# Substitutions in an antibody Fv against UPF0235 protein DMD35_15285

The starting design is an antibody Fv modelled against the bacterial UPF0235 protein DMD35_15285, lying across helices, a strand and arginine-bearing loops. Every structure and every change in binding described here comes from computation, not measurement.

Target: MRVDVKGTVVRVAVHVQPRASRSEIIGQHGAALKVRLQAPPVEGAANEALVRLLADSLGVPQRSVRVVAGAISRSKMVEVEGTTEDAVRALALPRNVTRRRSDG

Starting design: VH: EVQLVQSGAEVKKPGSSVKVSCKASGYTFINFNIHWVRQAPGQGLEWIGEIDPGDGKTNYNQKFKDRATLTVDKSTSTAYMELSSLRSEDTAVYYCAREMGLAIGAVAFLIWGQGTLVTVSS VL: DIQMTQSPSSVSASVGDRVTITCKASQGVDNALAWYQQKPGKSPKLLIYAAGVLKSGVPSRFSDSGSGTDFTLTISSLQPEDFATYFCQQSQSLPWTFGGGTKVEIK

Backbone model:
Amino acid sequence: MRVDVKGTVVRVAVHVQPRASRSEIIGQHGAALKVRLQAPPVEGAANEALVRLLADSLGVPQRSVRVVAGAISRSKMVEVEGTTEDAVRALALPRNVTRRRSDG
Amino acid sequence: EVQLVQSGAEVKKPGSSVKVSCKASGYTFINFNIHWVRQAPGQGLEWIGEIDPGDGKTNYNQKFKDRATLTVDKSTSTAYMELSSLRSEDTAVYYCAREMGLAIGAVAFLIWGQGTLVTVSS
Amino acid sequence: DIQMTQSPSSVSASVGDRVTITCKASQGVDNALAWYQQKPGKSPKLLIYAAGVLKSGVPSRFSDSGSGTDFTLTISSLQPEDFATYFCQQSQSLPWTFGGGTKVEIK
């Protein structure tokens, strides 16, 4: 998974599946963190949903999360302040098979 | 600010039921499971169950399956735990907790409510 | 159910000491292990998850080692604010289970 550290900021590639019934991190897709987003197909809505999901998942303020590339693309680059490379990499750790959430 | 705020302490008689509320704020309620964990006085932590607020699906610790009921109200972002047929051994602090947003993977409890003391006595 | 056995049940230590707490699972839990700190009268606080990932804001004196069945929480230099009870928790298989706790007391 492509994760870079730049000063106090961690940068991660993200692959987005829009129009889900809810937002969730579902794993890794190639070099990217794979996410589903509950967002209408309206400019900016997916980015807002992504920022909220990552902030909530890492326990950081929403203002610490920014989409820095790919604003209109499913392939995005996101920067997070106040986290670590290990914490971001752990978002994509594979689930054991004893628990699954429904797809939207 | 992300918070889970629980209802106040309860004193109950054996055989009765209790319903504890857990109001979530500061995050998107349907995106993360809510868990219930209890702690008897001077004891460790015991997982009761979890609920997916998106679809209402639950998993229960088999120990509590016949007595515990977990529900959510999405319109108020509130989770509930009801425990029936109360016994003195059910005296404990009951916590709600929101899981960390890991990929459908390891469960860790990032945000905890303040706890609700439930006392069961004659 | 996966049983989580912590040891010791309590430890007394001085400020600056290295404290080690062990957690043993009755079955393998891969990296699905978390550690919590709980102070008297307070809710648990997440310290470490996914078997070694430090939660944001937790001091670097806290660390985890191990995998599979045997895990260790280490406080490299005990501080006065580290007086608390510590719990491990597995999430490999339902039901999620906790260790019995280790009370760390400051001399």

H: and L: mark the antibody's heavy and light chains, and residues without a prefix belong to the target. Numbering is sequential along each chain.

In CDR-H3, H:A103 rests against I25, I26 and A92 and forms a backbone hydrogen bond with L91, which H:L102 also contacts. H:F32 lies on the helical D56 and S57, while H:I30 and H:D52 meet R22. R99 forms salt bridges with H:E50 and H:E99 and is flanked by H:V107 and L:W96.

Each mutant is built from the best design so far, the incumbent, and compared with it.

## H:N33->D

What happens when this CDR-H1 asparagine becomes aspartate?

Prediction: The mutant is expected to bind far worse. H:N33 hydrogen-bonds to R101, whereas the mutant cannot be placed reliably on the target. An acid near arginine looks attractive, but the amide's neutrality or hydrogen-bond donor may matter more.

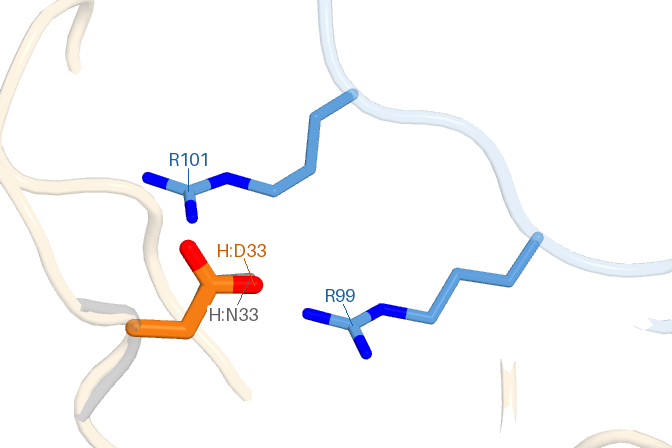
H:N33->D is overlaid on the incumbent's pose near R99 and R101, with the old side chain gray, the new one orange and target residues blue. The close-ups each come from a single predicted structure, whose polar contacts are dashed; the text goes by what most predictions agree on, which may be fewer bonds.

## H:G54->D and L:W96->D

How do aspartates in CDR-H2 and CDR-L3 fare together?

Prediction: The pair is predicted to bind worse. H:G54 grazes R22 and L:W96 lies against R99 in the incumbent, but the mutant's pose is uncertain. Losing either glycine's flexibility or tryptophan's broad surface could be responsible.

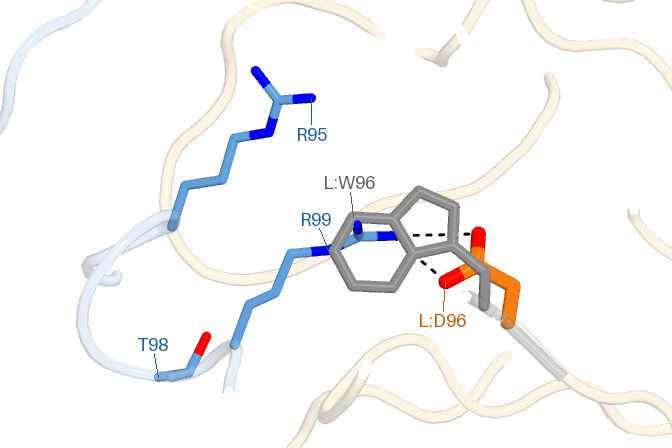
L:W96->D is shown with R95, T98 and R99.

## H:N33->W and H:E99->D

What follows from enlarging the asparagine to tryptophan while shortening a CDR-H3 acid?

Prediction: Computed binding is far worse. The original residues hold R101 by a hydrogen bond and R99 by a salt bridge, and no dependable pose emerges after the change. Crowding and reduced reach are both plausible causes.

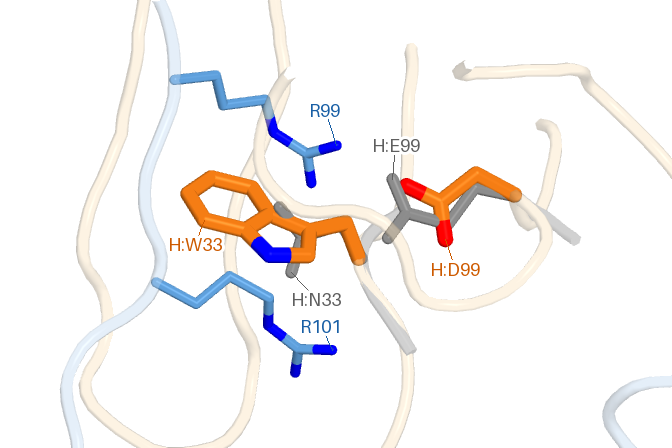
H:N33->W and H:E99->D are superimposed on the incumbent's pose beside R99 and R101.

## H:I30->T

Does threonine suit this CDR-H1 position?

Prediction: The mutant is predicted to bind worse. Isoleucine rests on R22, and where threonine would sit is unclear. A smaller, more polar side chain probably offers the arginine less nonpolar surface.

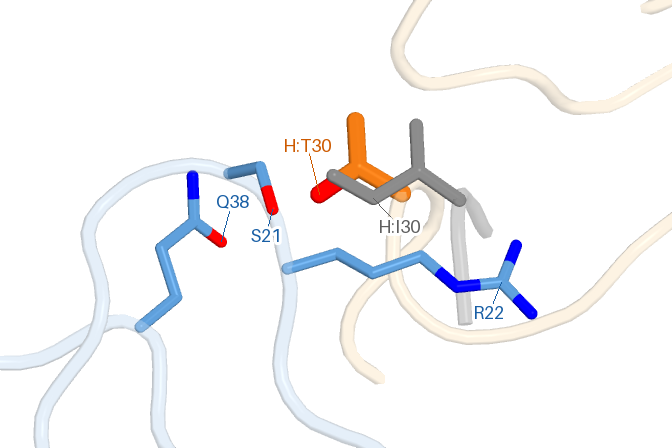
H:I30->T appears with S21, R22 and Q38.

## H:Y27->N

What is the effect of exchanging a CDR-H1 tyrosine for asparagine?

Prediction: Far worse binding is expected. The tyrosine only brushes D56, and the mutant has no trustworthy pose. So light a contact hardly explains the loss, though the ring may support the loop's shape.

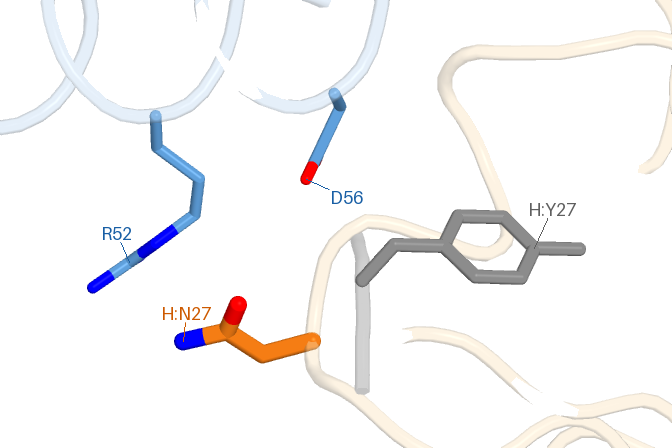
H:Y27->N is laid onto the incumbent's pose near R52 and D56.

## H:R98->I and H:M100->V

How does CDR-H3 respond to branched hydrophobic residues at these positions?

Prediction: This mutant is predicted to bind far worse. H:R98 hydrogen-bonds to the backbone of D56, and H:M100 skims S57. Isoleucine's side chain cannot make that bond, but with paired substitutions and an unresolved pose, the cause stays open.

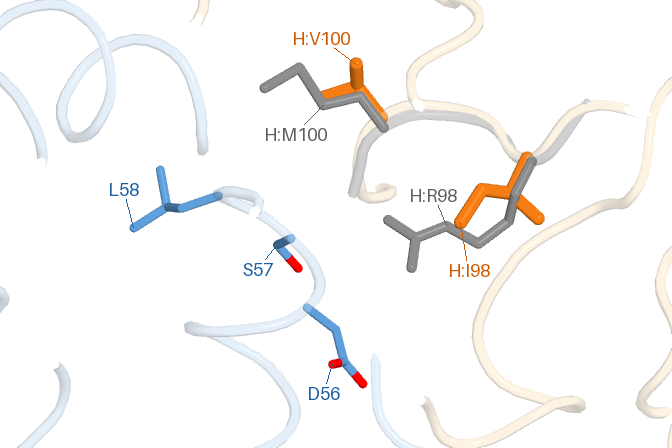
H:R98->I and H:M100->V are overlaid on the incumbent's pose by D56, S57 and L58.

## L:K55->Q and L:W96->E

What do glutamine in CDR-L2 and glutamate in CDR-L3 do together?

Prediction: The mutant is predicted to bind better, and both substitutions carry forward. L:E96 makes a salt bridge with R99, where tryptophan simply lay against it. L:Q55 lightly touches L58, whereas the lysine had no steady partner.

Elsewhere, R22 gains a hydrogen bond from H:N33 and packing from H:D52, while the H:E99 bridge to R99 and the L:S56 bond to the G82 backbone disappear. Glutamate may reach R99 more readily than the aspartate tried earlier, but neither was tested alone.

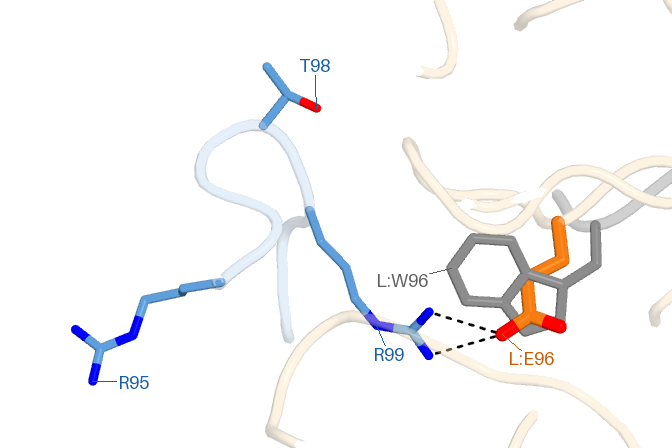
L:W96->E is shown with R95, T98 and R99.

## H:L110->Y

Does tyrosine in place of this CDR-H3 leucine make a difference?

Prediction: Computed binding is about the same, so the incumbent stays. Faint contact with D56 and S57 gives way to faint contact with G59, and H:V107 gains packing against R99. The position seems peripheral enough to accept either side chain.

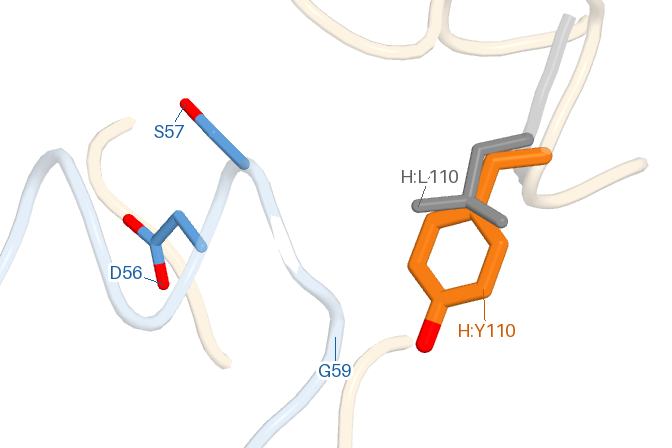
H:L110->Y appears beside D56, S57 and G59.

## L:Y49->V

What happens when this framework tyrosine becomes valine?

Prediction: The mutant is expected to bind far worse. Tyrosine grazes the helical A87 and A90, and the valine mutant finds no reliable pose. The large side chain may help support neighbouring loops.

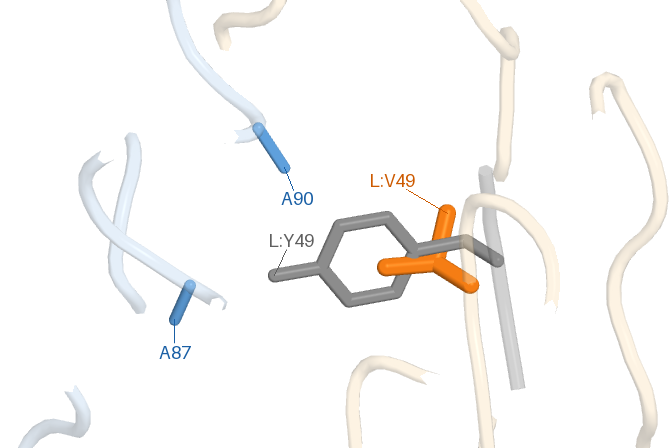
L:Y49->V is shown with A87 and A90.

## H:I104->G

What comes of removing this CDR-H3 side chain?

Prediction: The mutant is predicted to bind far better and becomes the incumbent. Isoleucine brushes I25, I26, P94 and R95, while glycine brushes R95, V97 and R99, and H:D52 loses its packing against R22. These contacts do not explain the gain. Glycine may relieve crowding or allow a more favorable backbone turn.

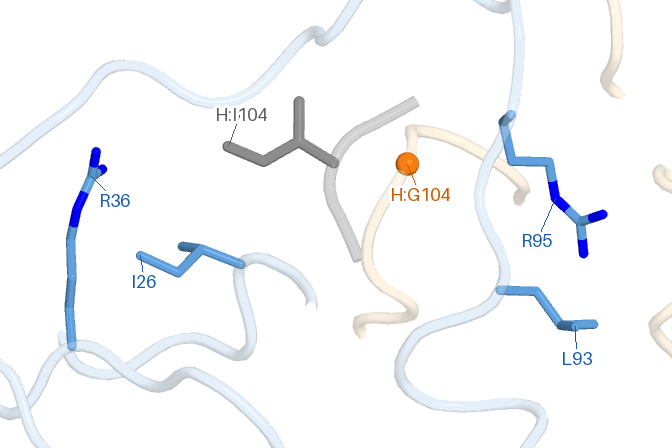
H:I104->G appears with I26, R36, L93 and R95.

## H:A106->I

How does a larger hydrophobic residue fare farther along CDR-H3?

Prediction: Better binding is predicted, and the substitution is kept. Alanine only skims V97, whereas isoleucine settles against R95, plausibly along its aliphatic stem. The backbones of H:G104 and H:N31 gain hydrogen bonds to R95 and R22 respectively, and H:N59 gains packing against S102.

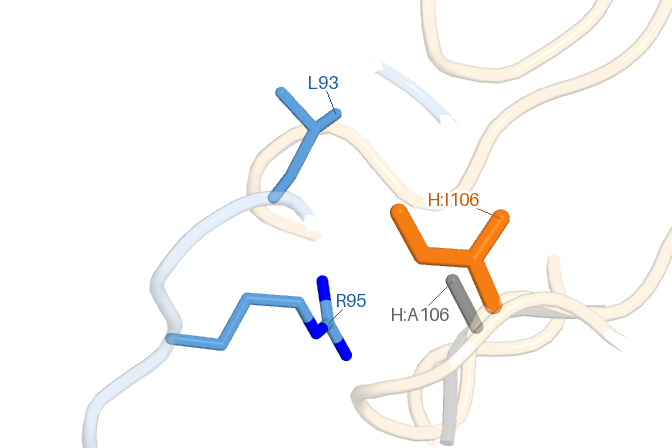
H:A106->I is shown beside L93 and R95.

## H:A103->V

What does valine do at the CDR-H3 alanine facing the target's strand?

Prediction: The mutant is predicted to bind far worse. Valine keeps the contacts with I25, I26 and A92 and the backbone bond to L91, and it also reaches G27. However, backbone hydrogen bonds from H:T28 to D56 and H:N31 to R22 vanish, although H:I30 gains one to R22. Extra bulk in a snug site may shift how CDR-H1 sits.

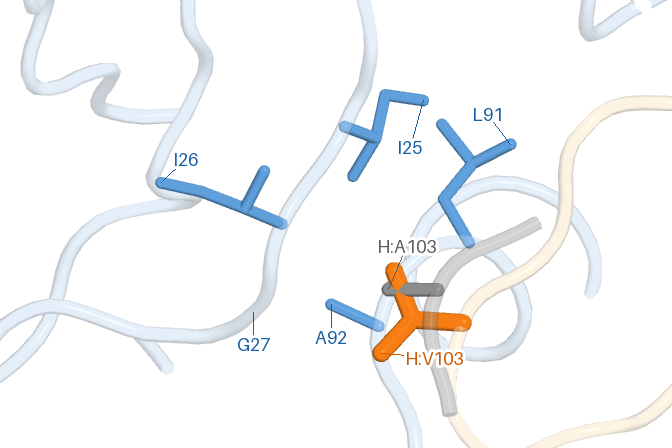
H:A103->V appears among I25, I26, G27, L91 and A92.

## H:Y27->N in the current incumbent

How does this substitution behave in the changed background?

Prediction: Modelled binding is worse. The tyrosine now packs against D56, while asparagine makes no lasting target contact. The H:T28 backbone bond to D56 and the H:N59 packing against S102 also go, consistent with the ring helping to position CDR-H1.

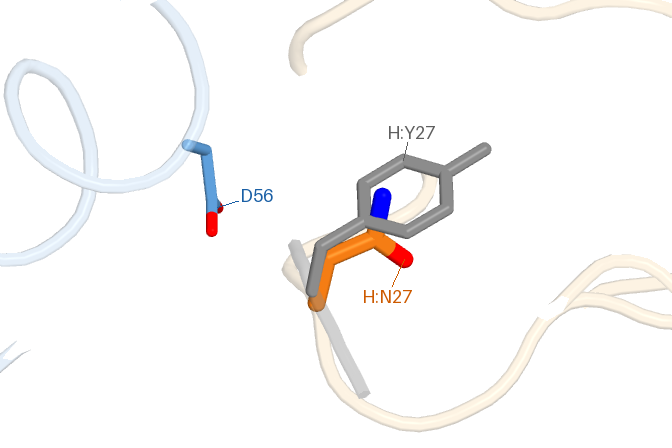
H:Y27->N is shown with D56.

## L:A32->D

Does aspartate suit a CDR-L1 position near R95?

Prediction: The mutant is expected to bind far worse. Alanine just reaches R95, but aspartate finds no steady partner, and the salt bridge from L:D30 to R95 is lost. So are the H:N31 backbone bond to R22 and the H:N59 packing against S102. The added acid may repel L:D30 or fit poorly.

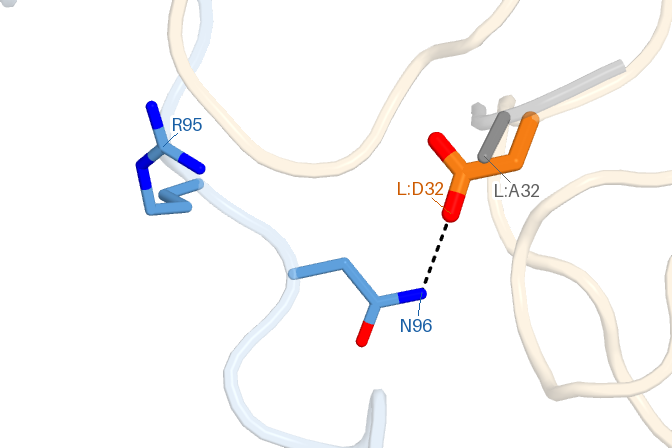
L:A32->D appears near R95 and N96.

## L:Y49->L

How does leucine compare with the framework tyrosine?

Prediction: The mutant is predicted to bind worse. Leucine retains a light touch on A90 but loses A87. Together with the valine result, this suggests that aliphatic side chains substitute poorly for the ring.

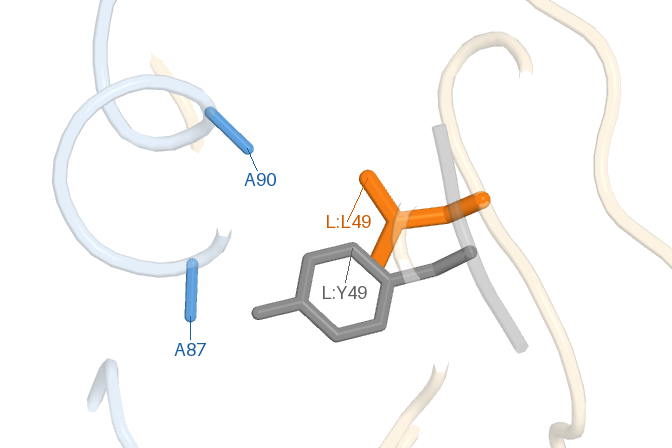
L:Y49->L is shown with A87 and A90.

## H:E99->D and H:L102->E

What results from shortening one CDR-H3 acid and introducing another?

Prediction: Far worse binding is computed. In the incumbent, H:E99 has no steady target contact and H:L102 lies against L91. The mutant's placement is uncertain. Charge beside a hydrophobic residue is probably costly, but H:E99->D may contribute too.

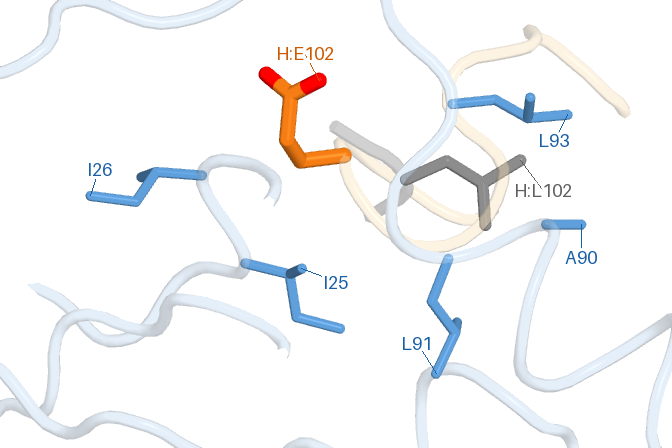
H:L102->E appears with I25, I26, A90, L91 and L93.

## H:D52->E and L:Y49->R

How do a longer CDR-H2 acid and a framework arginine combine?

Prediction: The pair is predicted to bind far worse. H:E52 preserves the packing and salt bridge with R22, and L:R49 trades light contacts for a hydrogen bond to the A87 backbone. Yet R22 loses its H:I30 packing and H:N31 backbone bond, and R95 loses its bond to L:N31. Either substitution could be disturbing the wider interface.

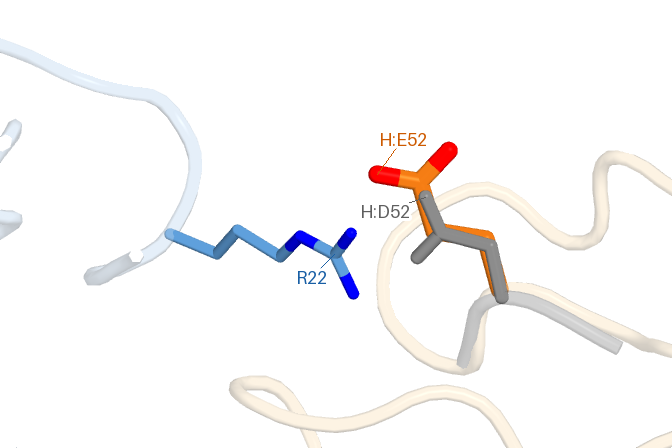
H:D52->E is shown beside R22.

## The best design and what the target wants

The best design carries L:K55->Q, L:W96->E, H:I104->G and H:A106->I. It is predicted to bind far better than the start, and its interface is modelled with confidence.

Final design: VH: EVQLVQSGAEVKKPGSSVKVSCKASGYTFINFNIHWVRQAPGQGLEWIGEIDPGDGKTNYNQKFKDRATLTVDKSTSTAYMELSSLRSEDTAVYYCAREMGLAGGIVAFLIWGQGTLVTVSS VL: DIQMTQSPSSVSASVGDRVTITCKASQGVDNALAWYQQKPGKSPKLLIYAAGVLQSGVPSRFSDSGSGTDFTLTISSLQPEDFATYFCQQSQSLPETFGGGTKVEIK

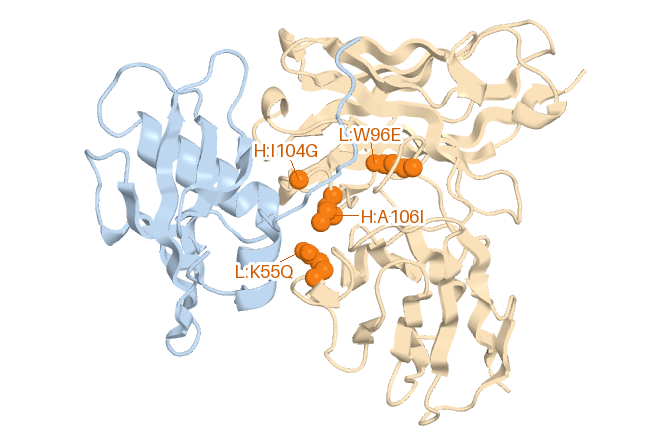
The whole final complex shows the target in pale blue, the binder in pale orange and side chains that differ from the start as orange spheres.

The predictions favor surrounding the target's arginines with both acids and nonpolar surface. R22 meets H:D52 and H:I30, R95 meets L:D30 and H:I106, and R99 meets H:E50, L:E96 and L:L94.

In CDR-H3, they favor a small alanine at H:103 against the strand, glycine at H:104 and hydrophobic bulk at H:106. Tyrosine is preferred at H:27 and L:49, beside the helices. Hydrophobic H:L102 and hydrogen-bonding H:R98 also look worth keeping, although each was changed only in a pair.

They disfavor enlarging H:A103, making H:I30 smaller and polar, and putting aspartate at H:33 or L:32. A nearby arginine is not enough reason to add an acid, which appears to need suitable reach and room as well.